# A nanobody against a bacterial thioesterase, mutation by mutation

We start with a 118-residue nanobody docked against a thioesterase from an unclassified Bdellovibrionales bacterium. Every structure and outcome here is a computer prediction, untested by experiment.

The target sequence, possibly one domain of the protein: MSKHQKHIWHFTVLEDHLDSFSHMNHATYLQLFEQARWELVTERGYGLKKILATQIGPTILEAHIHYNRELLLRENITIETECTEYRRKIGKIFQRMINSQGQEAATLEIKLGLFDLKTRKLIAPTNEWLHAIDAESL

The starting nanobody: QVQLVESGGGLVQAGGSLRLSCVVSGSTFSRWIMGWYRQAPGKQRELVAAILSGGRTEYVDSVKGRFTISKDNAKKTVYLQMNSLKPEDTADYFCNLIILPVLLSTVWGQGTQVTVSS

Folding the sequences together gives this model.
Amino acid sequence: MSKHQKHIWHFTVLEDHLDSFSHMNHATYLQLFEQARWELVTERGYGLKKILATQIGPTILEAHIHYNRELLLRENITIETECTEYRRKIGKIFQRMINSQGQEAATLEIKLGLFDLKTRKLIAPTNEWLHAIDAESL
Amino acid sequence: QVQLVESGGGLVQAGGSLRLSCVVSGSTFSRWIMGWYRQAPGKQRELVAAILSGGRTEYVDSVKGRFTISKDNAKKTVYLQMNSLKPEDTADYFCNLIILPVLLSTVWGQGTQVTVSS
């Protein structure tokens, strides 16, 4: 890990992403944004195995999404992910979906917290969690 | 209201096989993670394998190649196929459900005993 910067994840729009009218379903946007977040935390040591072993993992508290442009079949798409704020128990993650023309197709702002499944409570972020979402400097 | 019931445990000789089942009853969410955990006497409960509602699987290194986790959505059942069993696999096996994403919560089953004799 050499720099703290936006995480980049790429995908290609495929038939499985589109409905019979060749449009991406609203829920599919959220699923792809979520996959980008999973890629980020997994490569930084807080993936599924870590969550399952500790029973401590992120929970979504709010999601605010904007749909700006359609995504087309076979288009190469970039998702940028960045933690923009972490105060006490609540973090904010901002994501952008960028089409092949460099245009913003969608944005997502997430409020989340680290949840202890055993006690069923939000907890203060651990150093491992802050590392995983690249929020150590915030 | 969600309940998990494990079955399929028992006594088996080393090298043998068992198939554990975890049946989910009650209402379930569309997004979930099911895991198998085990706890040997005097040891802490440890993850064995997990499967996401979308089908992705995860295994701990000690069981890779020997155990297979799978699901049957129609029967609301998750399976753990355990092959090439070893005495060190002896434990109580528990299934666990984690519900995503709005409220992270967990449900445990009561367990099923697996004993592997040499």

Numbering runs sequentially along each chain and follows no antibody scheme.

The nanobody spans a helical patch and the strands and loops beside it. On the helical side, its I33, L47, L52 and E58 gather around the target's L48, K49 and L52, while its R31 forms a salt bridge with target E34. Its Y37 and N96 hydrogen-bond to target Q55. CDR3 covers the other side, with P101 bonding through its backbone to target T59 and I60, and I98, L104 and T106 meeting around target L117.

Each variant alters the nanobody and is compared with the incumbent, the best design so far.

## S105→D

We put S105→D into CDR3, and predicted binding is essentially unchanged. The serine only grazes the target's L117 and R120, whereas the aspartate makes a salt bridge with R120. An exposed charge pair may do little more than repay the cost of shedding water. We keep the starting design.

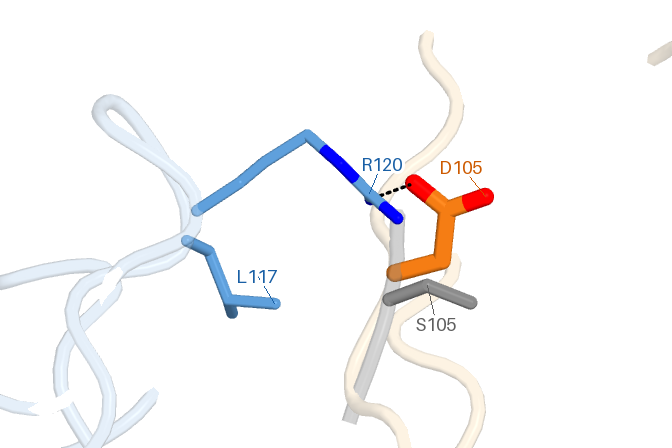
S105→D beside target L117 and R120, with the old side chain gray, the new one orange and target residues blue. In every panel, a dashed line is a polar contact in that particular model; the text follows the consensus of the predictions, so the two can differ.

## S105→W and T106→E

Together, the CDR3 mutations S105→W and T106→E are predicted to destabilize the complex. The variant has no reliable placement, so we can reason only from the old contacts. T106 rests against target L117, a poor neighbor for a charge, and tryptophan needs far more room than the serine at the edge. Either could be responsible, and we keep neither.

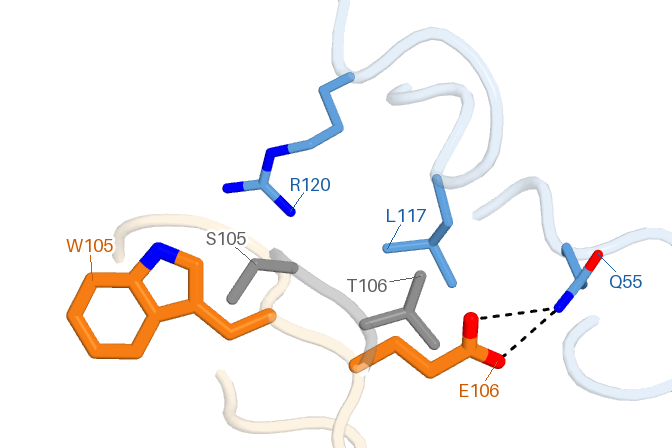
S105→W and T106→E, with target Q55, L117 and R120.

## Y59→F, P101→Y and L104→F

With Y59→F in CDR2 and P101→Y and L104→F in CDR3, predicted binding stays about level. F59 preserves the hydrogen bond to target K49, which comes from the binder's backbone and needs no hydroxyl. Y101 gives up the proline's backbone bonds to target T59 and I60. F104 loses its packing on target T59, stays against F115 and L117, and adds a backbone bond to R120. Gains and losses may cancel, and the incumbent stands.

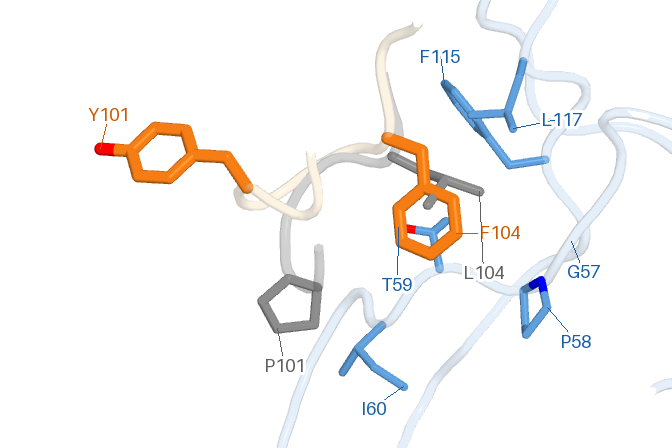
P101→Y and L104→F, with target residues including T59, I60, F115 and L117.

## I98→N and L104→F

Pairing I98→N with L104→F, both in CDR3, also leaves predicted binding roughly unchanged. The isoleucine lies against target L117, while the polar asparagine merely brushes it. F104 behaves as before. Elsewhere, the binder's R56 picks up target W38 and its E58 picks up G47, but Y37 and N96 lose their hydrogen bonds to the target. The contacts are redistributed with no net benefit, so we stay with the start.

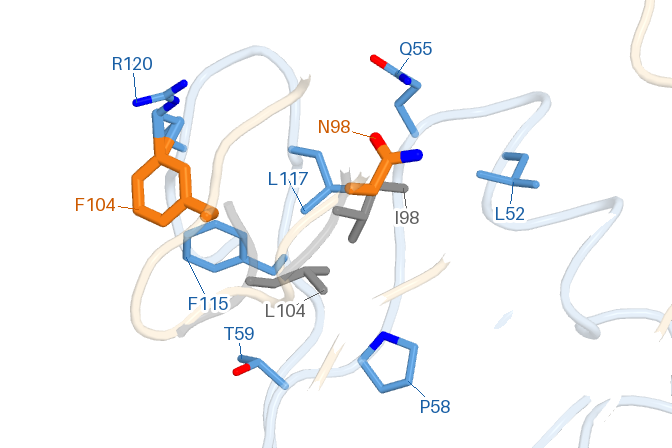
I98→N and L104→F, with target residues including L52, Q55, F115 and L117.

## N96→D

N96→D, at the base of CDR3, has little effect on predicted binding, although the nanobody shifts. The asparagine's hydrogen bond to target Q55 gives way to a salt bridge with R120. The binder's L47 gains a backbone bond to Q55 and its W108 settles on R120, while its R31 and I33 lose hold of the helical patch. The new charge seems to trade one part of the site for another. We retain N96.

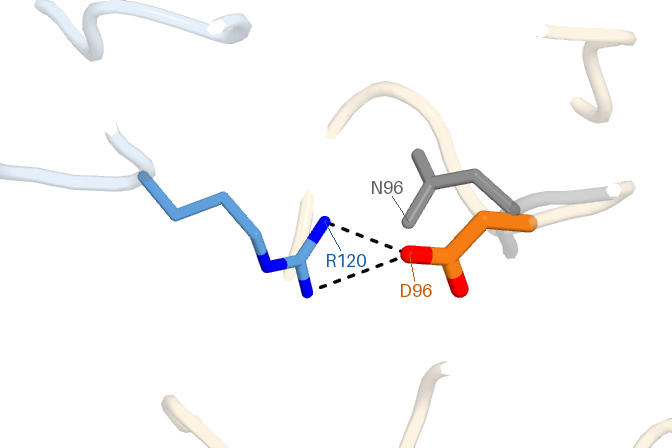
N96→D near target R120, with the old binder laid onto the new pose.

## E58→H

In CDR2, E58→H is predicted to destabilize the complex. The glutamate lies along the target's L48 and K49, and with histidine no dependable pose emerges. Glutamate offers a flexible stem for packing and a negative charge near a lysine, and a mostly neutral ring plausibly replaces neither. E58 stays.

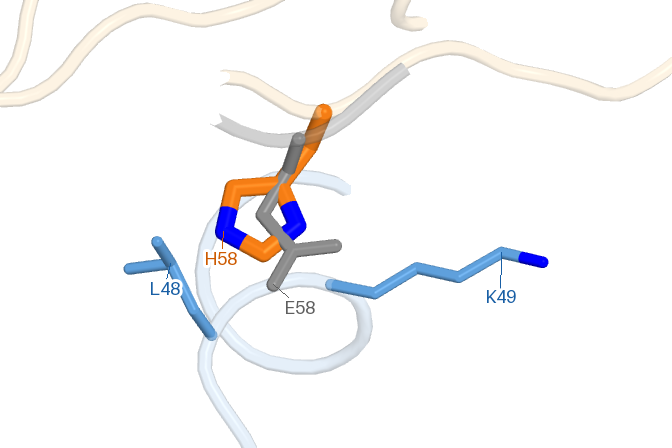
E58→H beside target L48 and K49.

## M34→A

The CDR1 mutation M34→A is predicted to stabilize the complex. The methionine has no persistent contact with the target, and the alanine only skims target L52, though the binder's R56 now packs on target L48. This position usually faces the nanobody's core, so a smaller side chain may let the loops settle differently. Direct contacts explain little here. The variant becomes the incumbent.

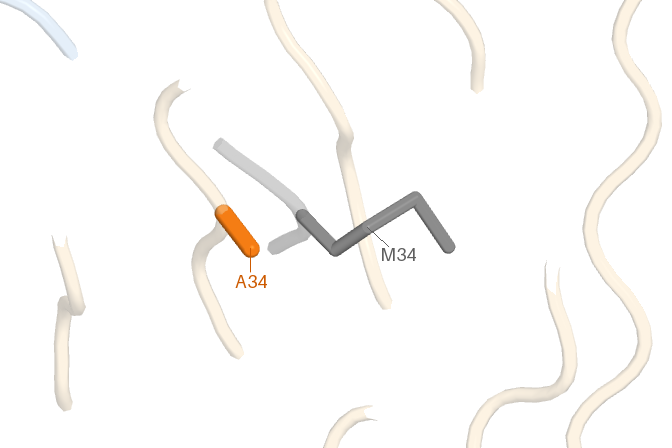
M34→A, with no target residue near enough to be drawn.

## P101→Q and L104→I

On this new background, P101→Q and L104→I in CDR3 leave predicted binding much the same. Q101 loses the proline's backbone bond to target T59, but I104 forms one, and extends its packing from target F115 and L117 to G57 and T59. Another branched hydrophobe evidently fits this surface. We carry neither mutation forward.

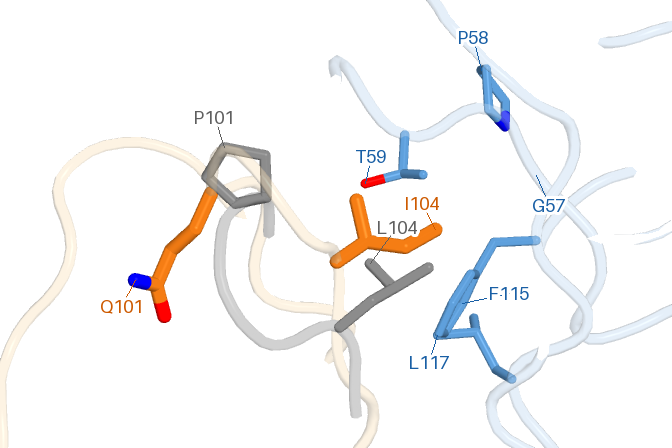
P101→Q and L104→I, with target G57, P58, T59, F115 and L117.

## S30→T, P101→G and L103→P

Predicted binding is improved when S30→T in CDR1 joins P101→G and L103→P in CDR3. Position 30 stays clear of the target, and G101 gives up the backbone bond to target T59. P103, however, packs on target F115, where the leucine had no lasting contact, and the binder's L104 reaches target G57. A flexible glycine and a relocated proline may reshape the loop to fit the strands, but we cannot divide the credit. All three enter the incumbent.

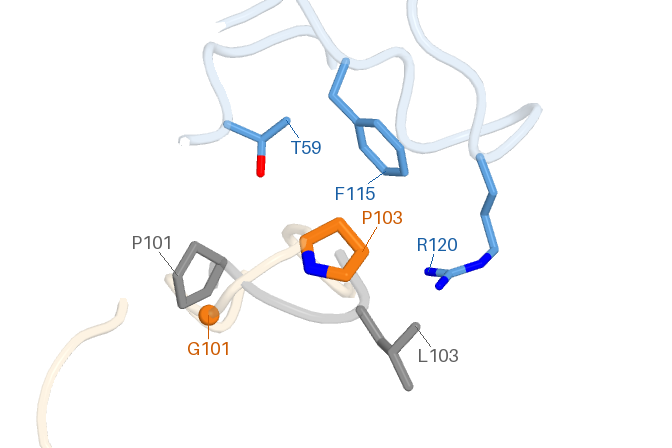
P101→G and L103→P, with target T59, F115 and R120.

## I98→V, L104→D and S105→Y

Combining I98→V, L104→D and S105→Y in CDR3 reduces predicted binding. The shorter V98 keeps target L117 but loses target L52. D104 hydrogen-bonds to target T59 and, through its backbone, to R120, yet abandons the leucine's packing on G57, P58 and L117. Y105 remains as peripheral as the serine. The likely lesson is that polar bonds do not make up for the lost hydrophobic cover. The incumbent stays.

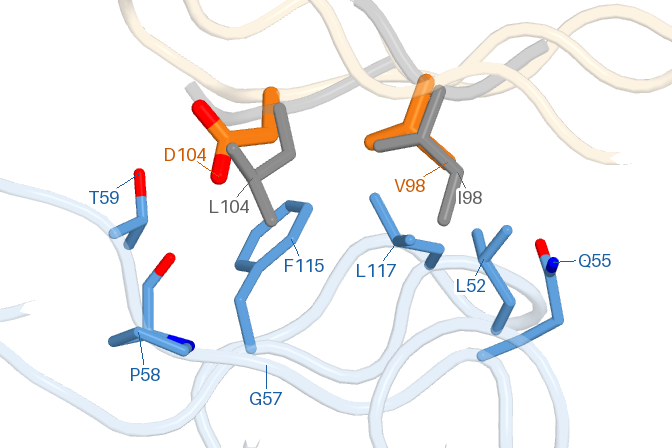
I98→V and L104→D, with target residues including L52, G57, P58, T59 and L117.

## S105→A

Predicted binding is about the same after S105→A. Alanine, like serine, makes only glancing contact with target L117 and R120, so the hydroxyl appears to contribute little at this edge of CDR3. We leave the serine in place.

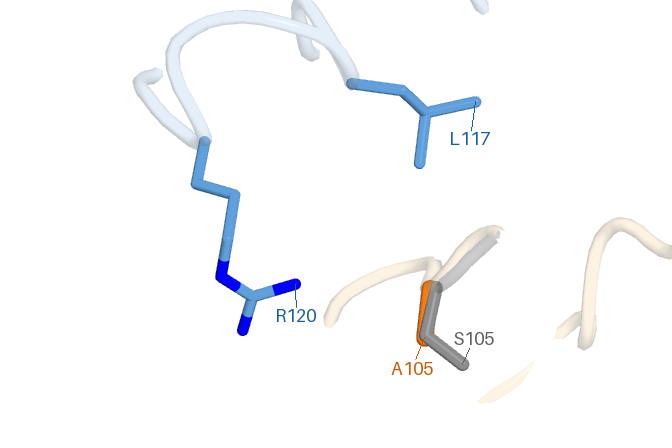
S105→A beside target L117 and R120.

## A50→L, L52→F and I98→V

A50→L and L52→F in CDR2, together with I98→V in CDR3, are predicted to destabilize the complex severely. No trustworthy pose remains. In the incumbent, the binder's A50 and L52 both press on target L48, and the latter also meets target W38. Enlarging both may overcrowd that spot, while valine shortens the side chain spanning target L52 and L117. All three are set aside.

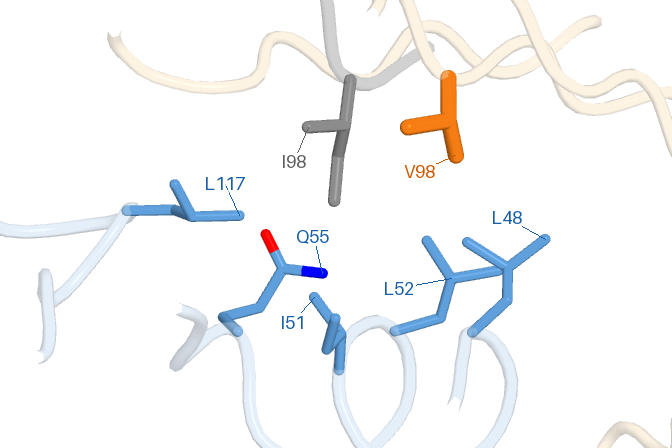
I98→V, with target L48, I51, L52, Q55 and L117.

## I51→T, Y59→W and T106→Y

Predicted binding falls sharply with I51→T and Y59→W in CDR2 and T106→Y in CDR3, and the variant cannot be placed with confidence. I51 and Y59 have only slight contact with the target, so their replacement might act through the nanobody's fold. T106 hydrogen-bonds to target Q55 while packing on L117, a double role that a long aromatic side chain may be unable to fill. The cause is unresolved, and the incumbent stands.

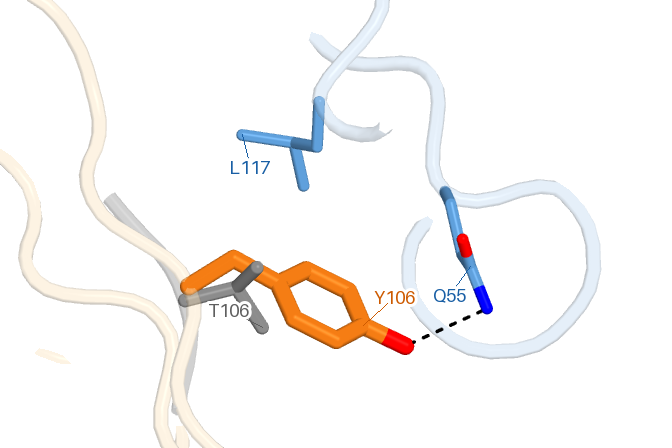
T106→Y beside target Q55 and L117.

## G35→M and E58→V

The pair G35→M in CDR1 and E58→V in CDR2 greatly reduces predicted binding, again leaving the pose uncertain. In the incumbent, E58 packs on target L48 and K49 and hydrogen-bonds to their backbone, bonds that a valine side chain cannot make. That fits the histidine result, but methionine may also crowd the space where G35 approaches target L52. We keep both original residues.

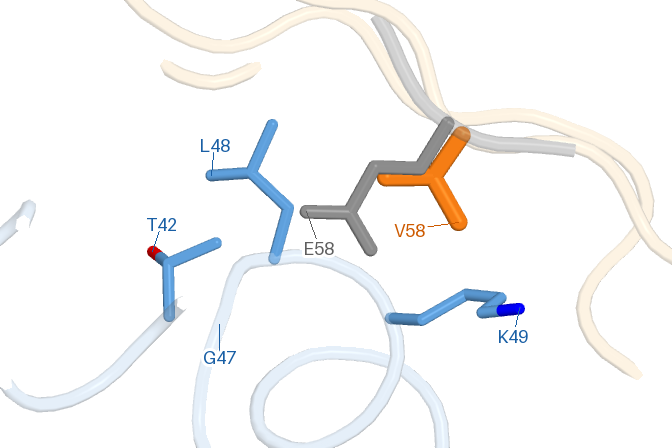
E58→V with target T42, G47, L48 and K49, the variant laid onto the earlier design's pose.

## G101→N

G101→N makes no appreciable difference to predicted binding. Both residues just brush target T59, which suggests that this CDR3 position tolerates substitution and does not strictly need glycine's flexibility. The incumbent keeps G101.

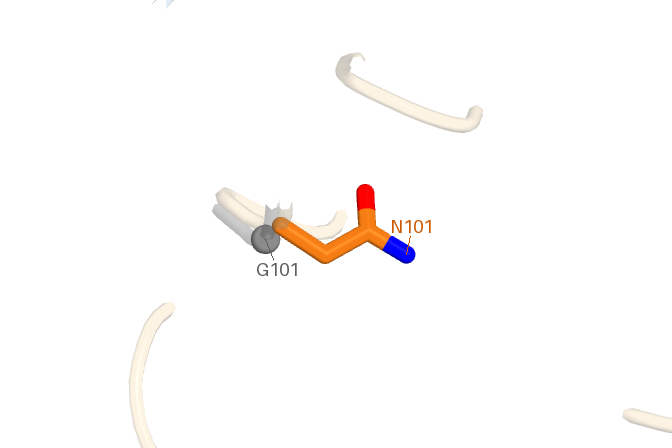
G101→N, with no target residue close enough to be shown.

## Y59→L and N96→S

With Y59→L in CDR2 and N96→S in CDR3, predicted binding is reduced. Position 59 only grazes target K49 before and after. N96 hydrogen-bonds to target Q55, and the shorter serine makes no stable contact. Unlike the earlier aspartate, it gains nothing in exchange. That is a plausible cause, though losing the ring at 59 may also matter. Neither mutation is kept.

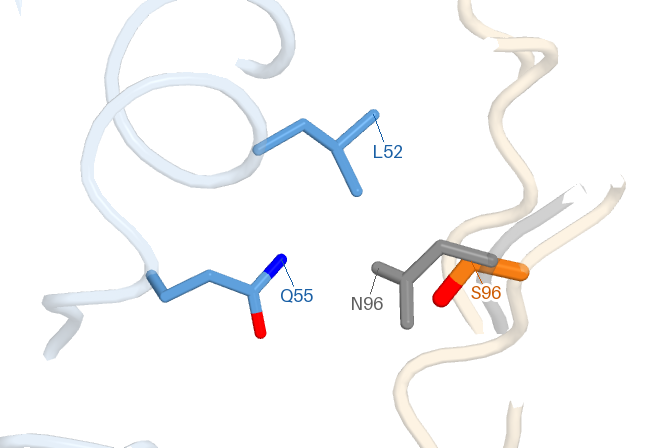
N96→S, with target L52 and Q55.

## F29→V and R56→M

F29→V in CDR1 and R56→M in CDR2 are together predicted to stabilize the complex. Position 29 has no sustained target contact in either form. M56 keeps the arginine's packing on target L48 while giving up its salt bridge with E39. An uncharged side chain may suit this greasy patch, or valine may help CDR1 settle, and the contacts cannot tell us which. This variant becomes the incumbent.

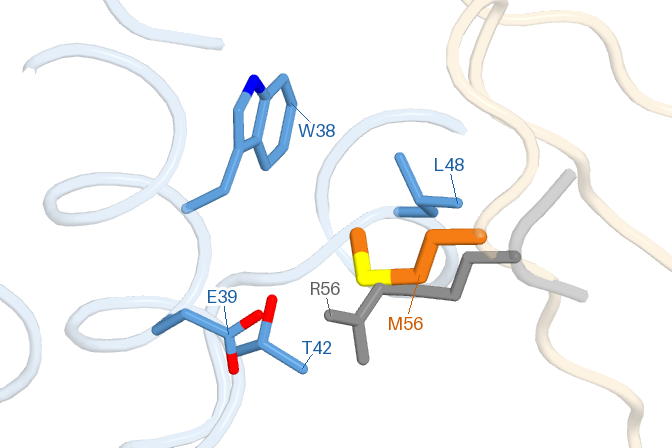
R56→M, with target W38, E39, T42 and L48.

## The resulting design

That last variant is the best overall. It carries F29→V, S30→T, M34→A, R56→M, P101→G and L103→P, and its predicted binding is greatly improved over the start, with a confidently modelled interface.

Its sequence: QVQLVESGGGLVQAGGSLRLSCVVSGSTVTRWIAGWYRQAPGKQRELVAAILSGGMTEYVDSVKGRFTISKDNAKKTVYLQMNSLKPEDTADYFCNLIILGVPLSTVWGQGTQVTVSS

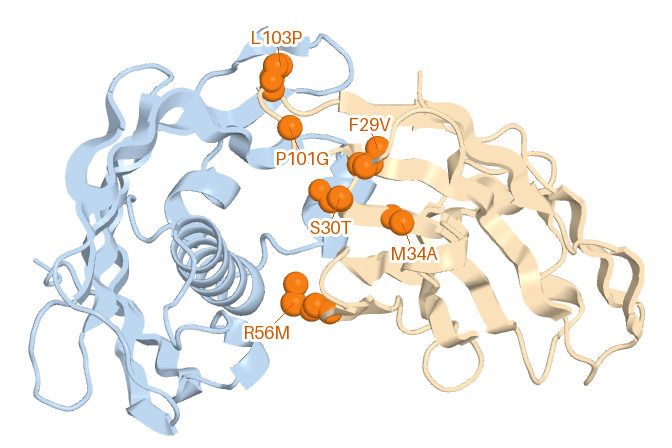
The final complex, with the target pale blue, the binder pale orange and side chains that differ from the start as orange spheres.

## What this target wants from a binder

The predictions favor close hydrophobic cover over both halves of the site. On the helices, the target's W38, L48, I51 and L52 are met by the binder's I33, L47, A50, L52 and M56, all aliphatic or similarly nonpolar. The binder's I98 bridges target L52 and L117. Across the strands, P103 rests on target F115, and L104 stretches from target G57 to L117 with backbone bonds to T59 and R120. Isoleucine and phenylalanine at 104 appear in variants that hold level.

They also favor specific polar partners. Glutamate at binder position 58 has the clearest support, bonding to the backbone of target L48 and K49. The binder's Y37, N96 and T106 hydrogen-bond to target Q55, and its R31 pairs with target E34. Position 101 is permissive, small residues suffice at 105, and alanine is preferred to methionine at 34, apparently for indirect reasons.

What the predictions disfavor is replacing E58 and, less certainly because these mutations come in groups, adding bulk at binder positions 35, 50, 52 or 106, putting a charge at 104 or 106, or shortening N96. Nor is a salt bridge a gain in itself: those made to target R120 bring no predicted benefit, and the best design does without the one to E39.